Client: The target is intraflagellar transport protein 25 homolog, from Gamasina.

Target sequence: MGFEYDVTMVSSYDTLYPCENITNGSGAGFWTTTGTYPQCLVITLKETTHVKSLELFSCNVKGLRIEGSASESEALNFEEITQQEIPPGNLQKTTVSDINGDFKHLKFDILSGHEHFASIHDLTVMNG

Starting nanobody, numbered sequentially along the chain: EVQLVESGGGLVQAGGSLRLSCVASGITFPNGFMAWYRQPPGNERDWVATILAEDTIYADSVKGRFTVSRDNAKNTLYLQMNSLEPEDTATYYCWDRRSRIWGQGTLVTVSS

Co-folded model of the target and the binder:
């Protein structure tokens, strides 16, 4: 079980696979990159929230950097939470634990991929 | 209206096998993102496995022993559990990402 969020920015967009699919509950919904790396996606929580962990299901992501911001203003001051290299796979699960920070926004930077493009299929923000 | 109904739980000896089923109704999206979770007595619900299209991924504790499959024609998700251990004792739930609906669960008890 995780916190509700909206996808508020993406660096690339495919009209066949809109980024809203991550949040709208579609069973095959995902966001896919459509340009060269790096690519990013930003989610915004309903309110500034104490985040303990993140869980991500993805495809072909290699370099992943996750950043957070507690900013309520237009100036989003992101700080790095983690940076990881993810093993190859068509269905990857990444868990980031022990975050213990207050964030309004989370930014997911796909720094590189194992193939020409990568995708995010599910993303959960948790306080436990 | 979406419903998920798990079945196939029961008492089994350690080393044995059991096959769980999760029948979905009201779902019209085959090959979707579905998962199995389990809740050991007195503990939190733990992730077991996920299937998306033909791809599967498993928790380390069950890898090599459990297999997820599905039959889209029957709207049924399966969990084949082999080489069961007492630590596998839990209520097993299926979950569907599209609807965000949980099933009612089916109890598996593994005796030593």
């Amino acid at each position: 079980m995780g916190f509700e969020y909206d996808v508020t920015m993406v660096s690339s967009y495919d009209t066949l696979y809109p980024c809203e699919n991550i949040t709208n509950g579609s069973g095959a919904g995902f966001w896919t990159t459509t340009g060269t790396y790096p690519q990013c996606l930003v989610i915004t929580l309903k309110e500034t929230t104490h985040v303990k962990s993140l869980e991500l299901f993805s495809c072909n992501v290699k370099g992943l950097r996750i950043e957070g911001s507690a900013s309520e203003s237009e100036a989003l001051n992101f700080e790095e939470i983690t940076q990881q290299e993810i093993p190859p796979g068509n269905l990857q699960k990444t868990t980031v634990s022990d975050i213990n920070g207050d964030f309004k926004h989370l930014k997911f930077d796909i720094l590189s991929g194992h193939e020409h493009f990568a995708s995010i299929h599910d993303l959960t923000v948790m306080n436990g | 209206e979406v419903q998920l109904v798990e079945s196939g739980g029961g008492l089994v000896q350690a080393g044995g096998s059991l096959r769980l089923s999760c029948v979905a109704s009201g779902i019209t999206f085959p090959n979707g993102f579905m998962a199995w979770y389990r809740q050991p007595p007195g503990n939190e619900r733990d992730w077991v496995a996920t299937i998306l299209a033909e791809d599967t991924i498993y928790a380390d504790s069950v890898k090599g022993r459990f297999t997820v499959s599905r039959d889209n024609a029957k709207n049924t998700l399966y969990l084949q559990m082999n080489s069961l251990e007492p630590e596998d004792t839990a209520t097993y739930y299926c979950w569907d990402r599209r609807s965000r609906i949980w099933g009612q669960g089916t109890l598996v008890t593994v005796s030593s």

Consultant: The structures and the effects on binding are all computed, not measured, with each verdict reflecting how a structure prediction model judges the interface.

Client: What happens with L52S in the binder's CDR2?

Consultant: L52 rests against the target's L91 and H121. The serine variant ranks lower, so the starting design remains the current lead. The model cannot place this variant reliably, but a small polar side chain probably fails to cover the surface that leucine does.

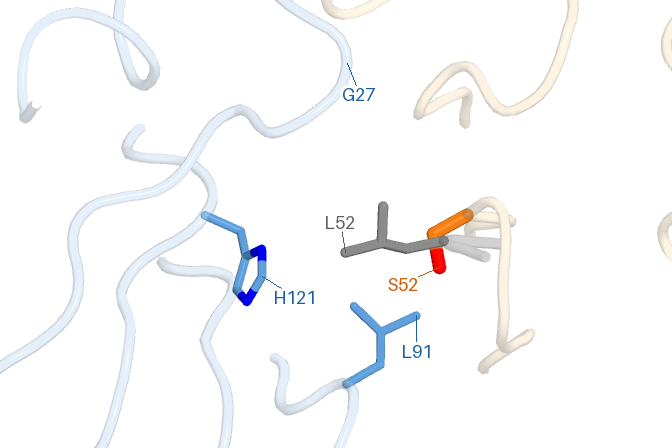
L52S beside target G27, L91 and H121, with the old side chain in gray, the new one in orange and target residues in blue. Here and below, any dashes link polar atoms that lie close in one sampled model; some don't hold up in repeat predictions, and the text doesn't count them.

Client: And A53R, next door?

Consultant: A53 has no consistent contact with the target. The replacement is predicted to stabilize the complex and joins the current lead. Arginine finds no steady partner either, so the benefit may be indirect: binder F33, T50 and D55 now reach target H121, L91 and N90, respectively, while binder R98 stops leaning on target G25.

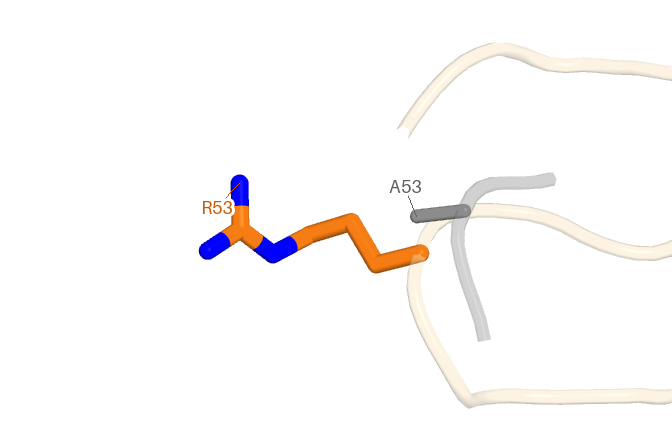
A53R, with no target residue near enough to be drawn.

Client: What about R97K in CDR3?

Consultant: R97 forms a salt bridge with target D122 and hydrogen bonds to the target backbone at N21, I22 and H121. The ranking hardly moves, and the variant is set aside. Lysine only rests against D122, and the new contacts of binder F33 and T50 disappear. The contacts don't explain why these losses cost so little.

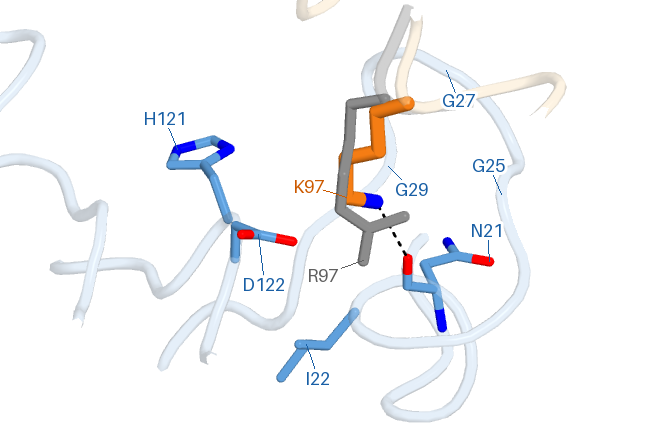
R97K among target residues including N21, I22, H121 and D122.

Client: Suppose I57F and R100Q come together.

Consultant: Binder I57, in CDR2, lies against target F57, L91 and K93, while R100, in CDR3, hydrogen bonds to the backbone of target I22 and T23. This is a far poorer predicted binder, and it is dropped. No dependable pose emerges. The ring may crowd its site, or glutamine may lose the backbone bonds, but the two effects can't be separated.

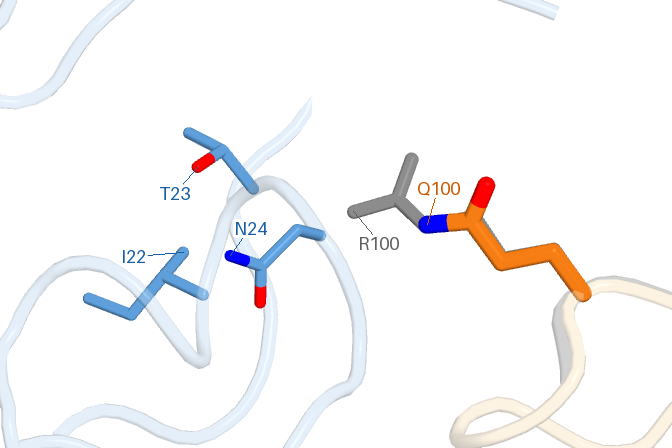
R100Q near target I22, T23 and N24, with the variant overlaid on the earlier design's pose.

Client: How does I57V with R97K fare?

Consultant: I57 sits on that same patch, and R97 has its backbone bonds and its salt bridge to target D122. The pair ranks higher, and both are carried forward. Valine still touches target F57 and L91 but leaves K93; lysine holds the salt bridge and bonds to the backbone of target G27. Since R97K alone is neutral, the smaller valine probably matters, by itself or together with lysine.

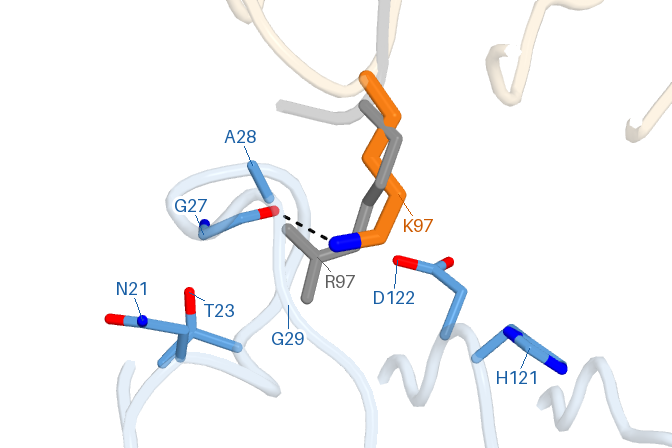
R97K in the paired variant, near target residues including G27, H121 and D122.

Client: What does F33L do in CDR1?

Consultant: The F33 ring contacts target F57, H121 and D122. Leucine is predicted to destabilize the complex, so it is not kept. It reaches only F57 of those three, although binder R98 regains target G25. In this pose, the smaller side chain seems unable to span the site.

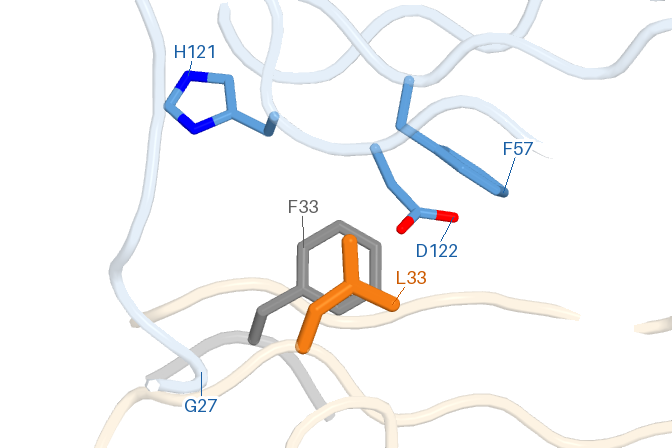
F33L with target G27, F57, H121 and D122.

Client: And I51L in CDR2?

Consultant: I51 only grazes target L91. The variant ranks lower, and isoleucine stays. Leucine has no lasting target contact, but so faint a loss is a thin explanation. The different branching may alter how the loop is supported.

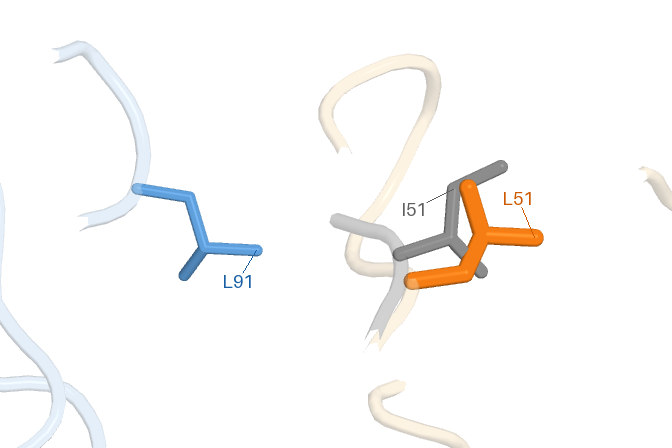
I51L beside target L91.

Client: What about combining D55Y and R100K?

Consultant: D55, in CDR2, rests on target N90, and R100 now just brushes target G25. The result is a poorer predicted binder, and neither replacement is kept. Tyrosine still meets N90 without adding a partner, while lysine has no steady contact. Either could be responsible.

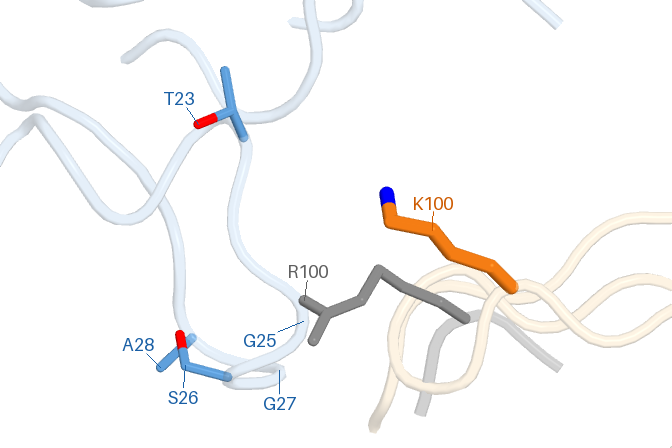
R100K near target T23, G25, S26, G27 and A28.

Client: Does R98G change anything?

Consultant: In the current lead, this CDR3 arginine has no regular partner on the target. Glycine ranks about the same and isn't adopted. It skims target G25, S26 and G27, and binder F33 gains a backbone hydrogen bond with G27. The arginine side chain appears to contribute little here.

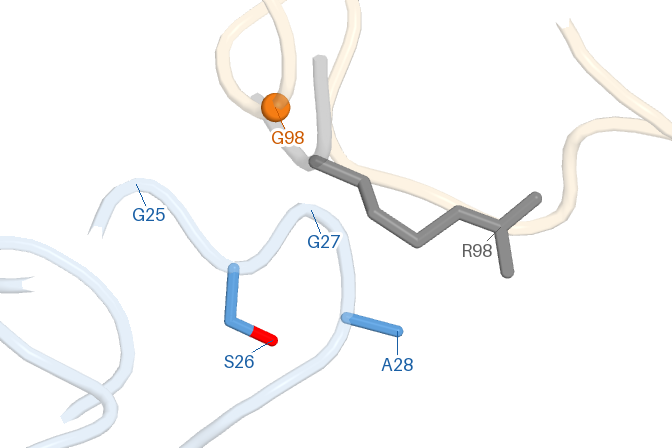
R98G alongside target G25, S26, G27 and A28.

Client: What happens with D55L?

Consultant: D55 lies against target N90. Leucine gives a better predicted binder, which becomes the current lead. The pose shifts, and L55 settles against target C59, L91 and H121, a largely nonpolar patch that plausibly suits it better than a charged aspartate. Binder F33 and R53 gain hydrogen bonds to the target backbone at G25 and G27, respectively, while binder W47 leaves target F57 and binder L52 leaves target L91. The gain may belong to the whole rearrangement.

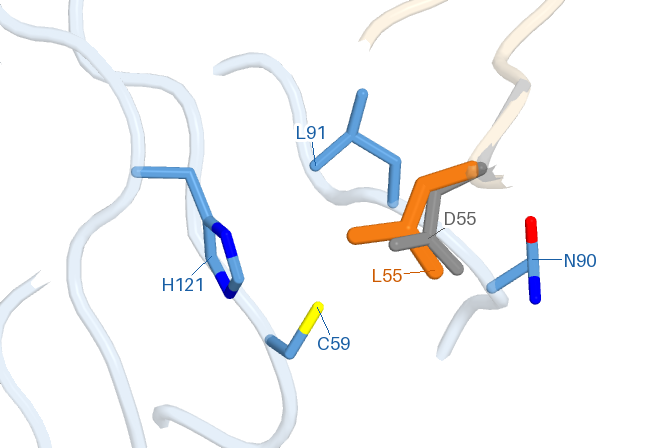
D55L with target C59, N90, L91 and H121, the earlier binder overlaid on the variant's pose.

Client: And reversing a charge with R53E?

Consultant: R53 now lies against target G27, hydrogen bonding to its backbone and to target H121. Glutamate ranks far lower and is discarded. It holds no steady contact, the pose shifts again, and binder F33 loses target G25. A carboxylate cannot donate hydrogen bonds as arginine does, which probably removes an anchor for this pose.

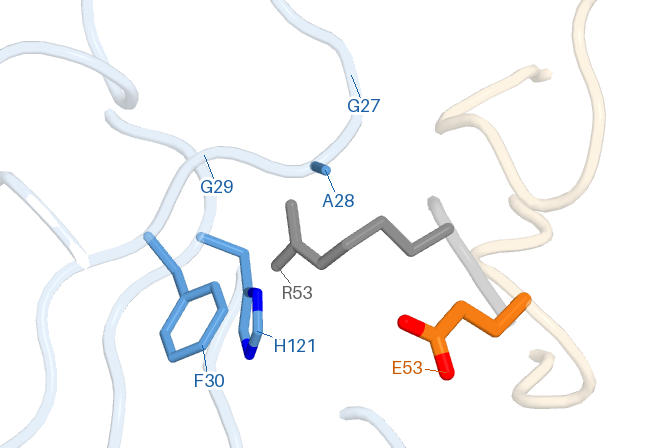
R53E near target G27, A28, G29, F30 and H121.

Client: How about F33Y with R53S?

Consultant: F33 touches target G25, F57 and D122 and shares a backbone hydrogen bond with G25; R53 links target G27 and H121. Together the replacements are predicted to destabilize the complex greatly, so the current lead stands. Tyrosine keeps the ring's contacts and adds a hydrogen bond to target E55, whereas serine scarcely reaches G27. That points toward R53S, though the pair doesn't isolate it.

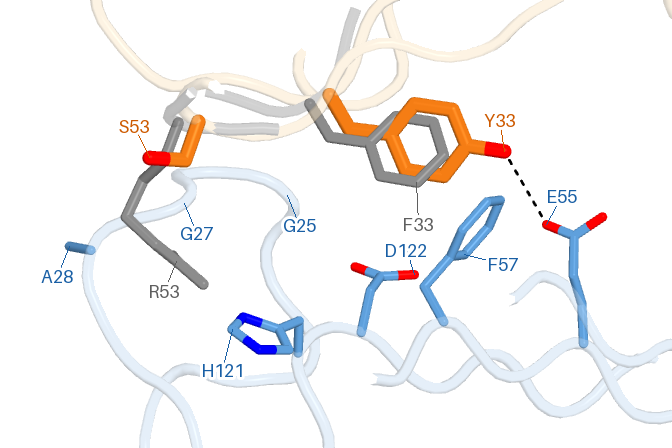
F33Y and R53S with target residues including G25, G27, E55, F57 and H121.

Client: And F33H with R53K?

Consultant: Again F33 starts on target G25, F57 and D122, and R53 on G27 and H121. This variant ranks lower and is left behind. Histidine keeps G25 and F57 and hydrogen bonds to D122. Lysine keeps the H121 bond but lacks the one to G27's backbone. That missing bond or the more polar ring could account for the decline.

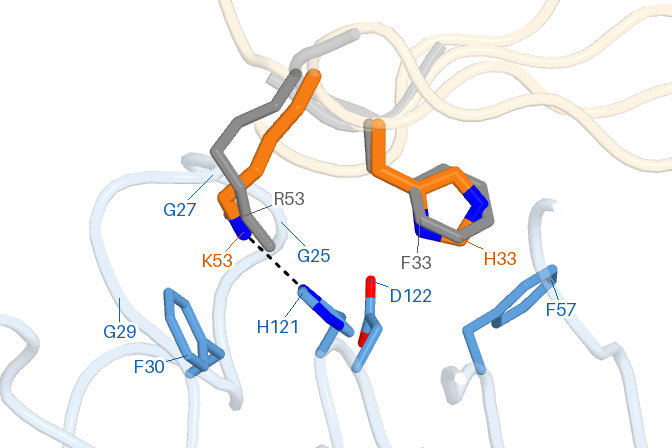
F33H and R53K with target residues including G25, G27, F57, H121 and D122.

Client: What does T50D do?

Consultant: T50, in CDR2, sits against target F57. Predicted stability is essentially unchanged, so threonine stays. Aspartate keeps that contact and forms a salt bridge with target K93, but binder V57 loses target F57 and binder K97 loses target G25. Those losses, or the cost of taking a charge out of water, may cancel the benefit.

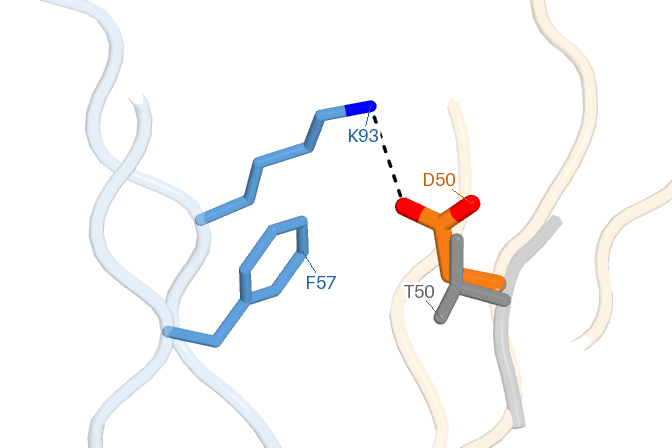
T50D beside target F57 and K93.

Client: What if R53A restores the original residue?

Consultant: It replaces the arginine bonded to target G27 and H121. The variant is a much poorer predicted binder and isn't kept. Alanine makes no steady contact, though binder L55 picks up target N90. As a lone replacement, it suggests that this pose depends on what arginine supplies, and that the trouble with glutamate goes beyond negative charge.

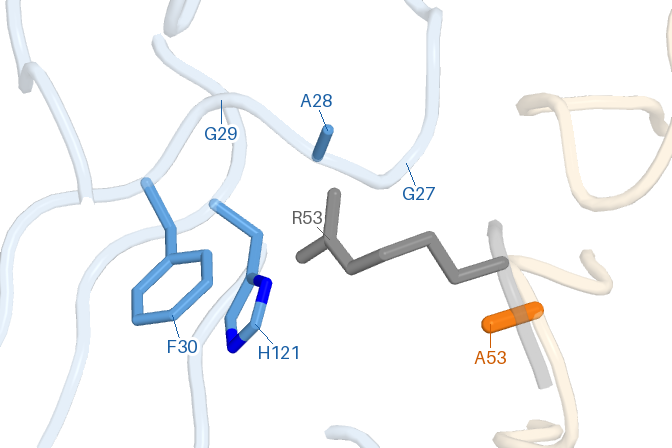
R53A near target G27, A28, G29, F30 and H121.

Client: How does F33L fare on the current lead?

Consultant: Here F33 rests on target G25, F57 and D122, with its backbone bonded to G25. This time leucine ranks higher, and it is carried forward. It preserves all those contacts, while binder L55 loses target C59. In the earlier pose it gives up two partners, so the shift probably makes it acceptable. Why it surpasses phenylalanine isn't evident from the contacts.

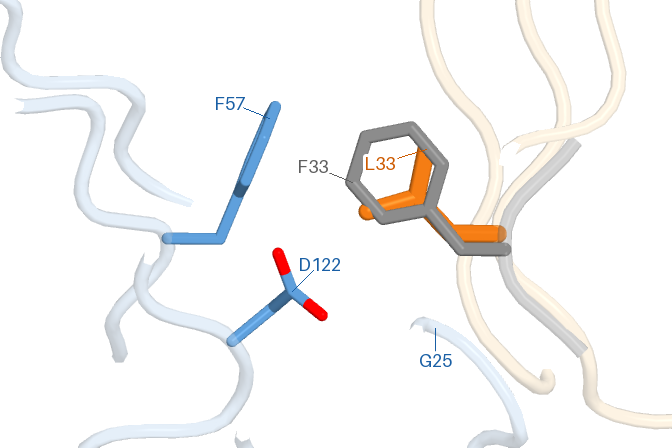
F33L with target G25, F57 and D122.

Client: And V57W?

Consultant: Binder V57 nestles against target F57, L91 and K93. Tryptophan is predicted to destabilize the complex severely, so valine remains. The large ring adds target Q92 and H121, including a hydrogen bond to Q92's backbone, but binder T56 loses its backbone hydrogen bonds with target N90 and L91. The bulk likely pries CDR2 away from that strand, outweighing the extra contacts.

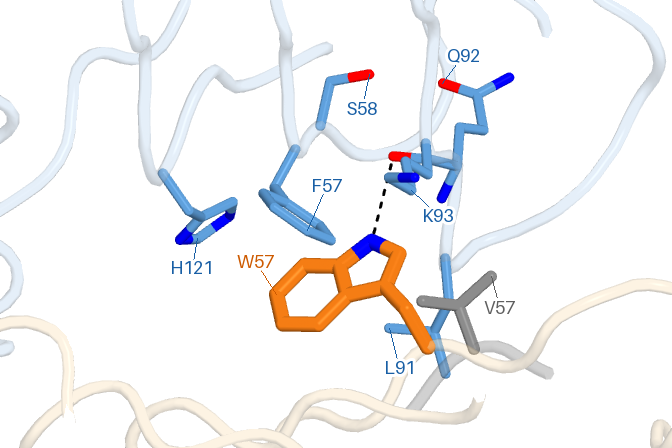
V57W among target F57, S58, L91, Q92, K93 and H121.

Client: What about R53N?

Consultant: R53 still hydrogen bonds to target H121 and the backbone of G27. Asparagine ranks lower and is passed over. It retains the contact and bond with G27 but not the bond to H121, presumably because it is too short to serve both.

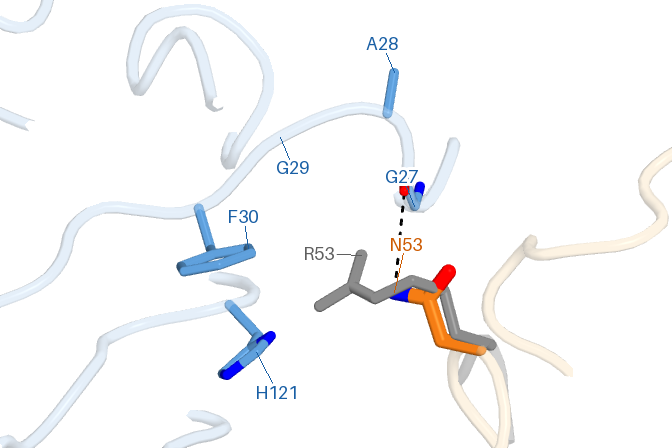
R53N near target G27, A28, G29, F30 and H121.

Client: And R53I?

Consultant: The starting point is the same arginine bridging target G27 and H121. Isoleucine makes a far poorer predicted binder, so arginine stays. The new side chain touches G27 but forms neither hydrogen bond, and binder K97 slips off target G25. Filling the space is apparently not enough without polar groups.

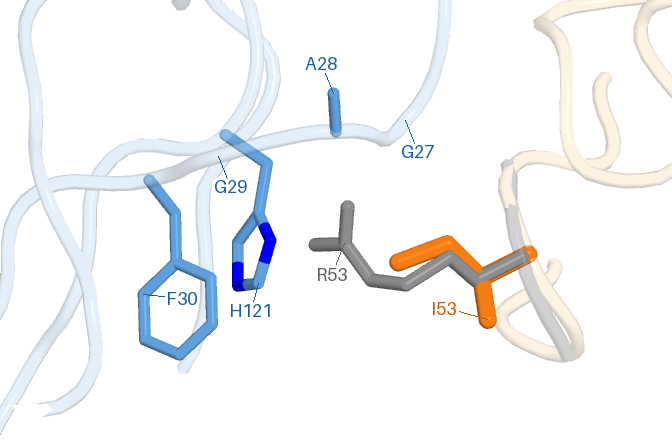
R53I near target G27, A28, G29, F30 and H121.

Client: Which design comes out best overall?

Consultant: The one carrying F33L, A53R, D55L, I57V and R97K. It ranks far higher than the start, and its interface is predicted with moderate confidence.

Final sequence: EVQLVESGGGLVQAGGSLRLSCVASGITFPNGLMAWYRQPPGNERDWVATILRELTVYADSVKGRFTVSRDNAKNTLYLQMNSLEPEDTATYYCWDKRSRIWGQGTLVTVSS

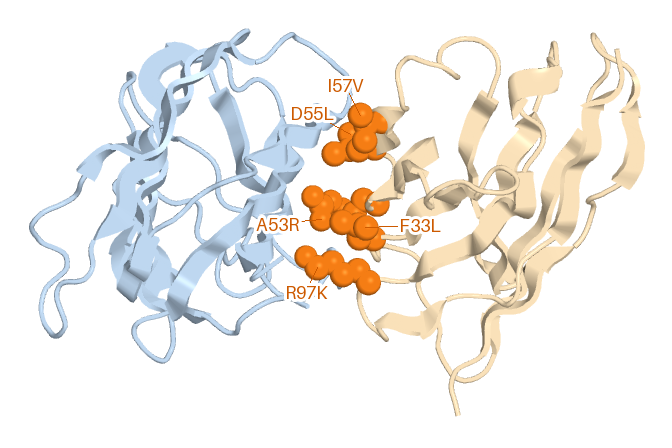
The whole final complex, with the target in pale blue, the binder in pale orange and side chains that differ from the start as orange spheres.

Client: So what does this target want from a binder?

Consultant: The predictions favor a long hydrogen bond donor at binder position 53, with arginine reaching both target G27 and H121. In the final pose, variants keeping one of those bonds rank lower, and those keeping neither rank far lower.

They also favor modest nonpolar side chains over target F57, L91 and H121: leucine at binder positions 52 and 55, valine at 57 and, once the pose has shifted, leucine at 33. Backbone hydrogen bonds flank this patch, from binder L33 to target G25 and from binder T56 to target N90 and L91, while a positive charge at binder 97 pairs with target D122.

The things to avoid are large aromatic rings at binder 57, serine at 52, and short, acidic or nonpolar residues at 53. Glycine at 98 and an added salt bridge at 50 are tolerated but bring no predicted gain.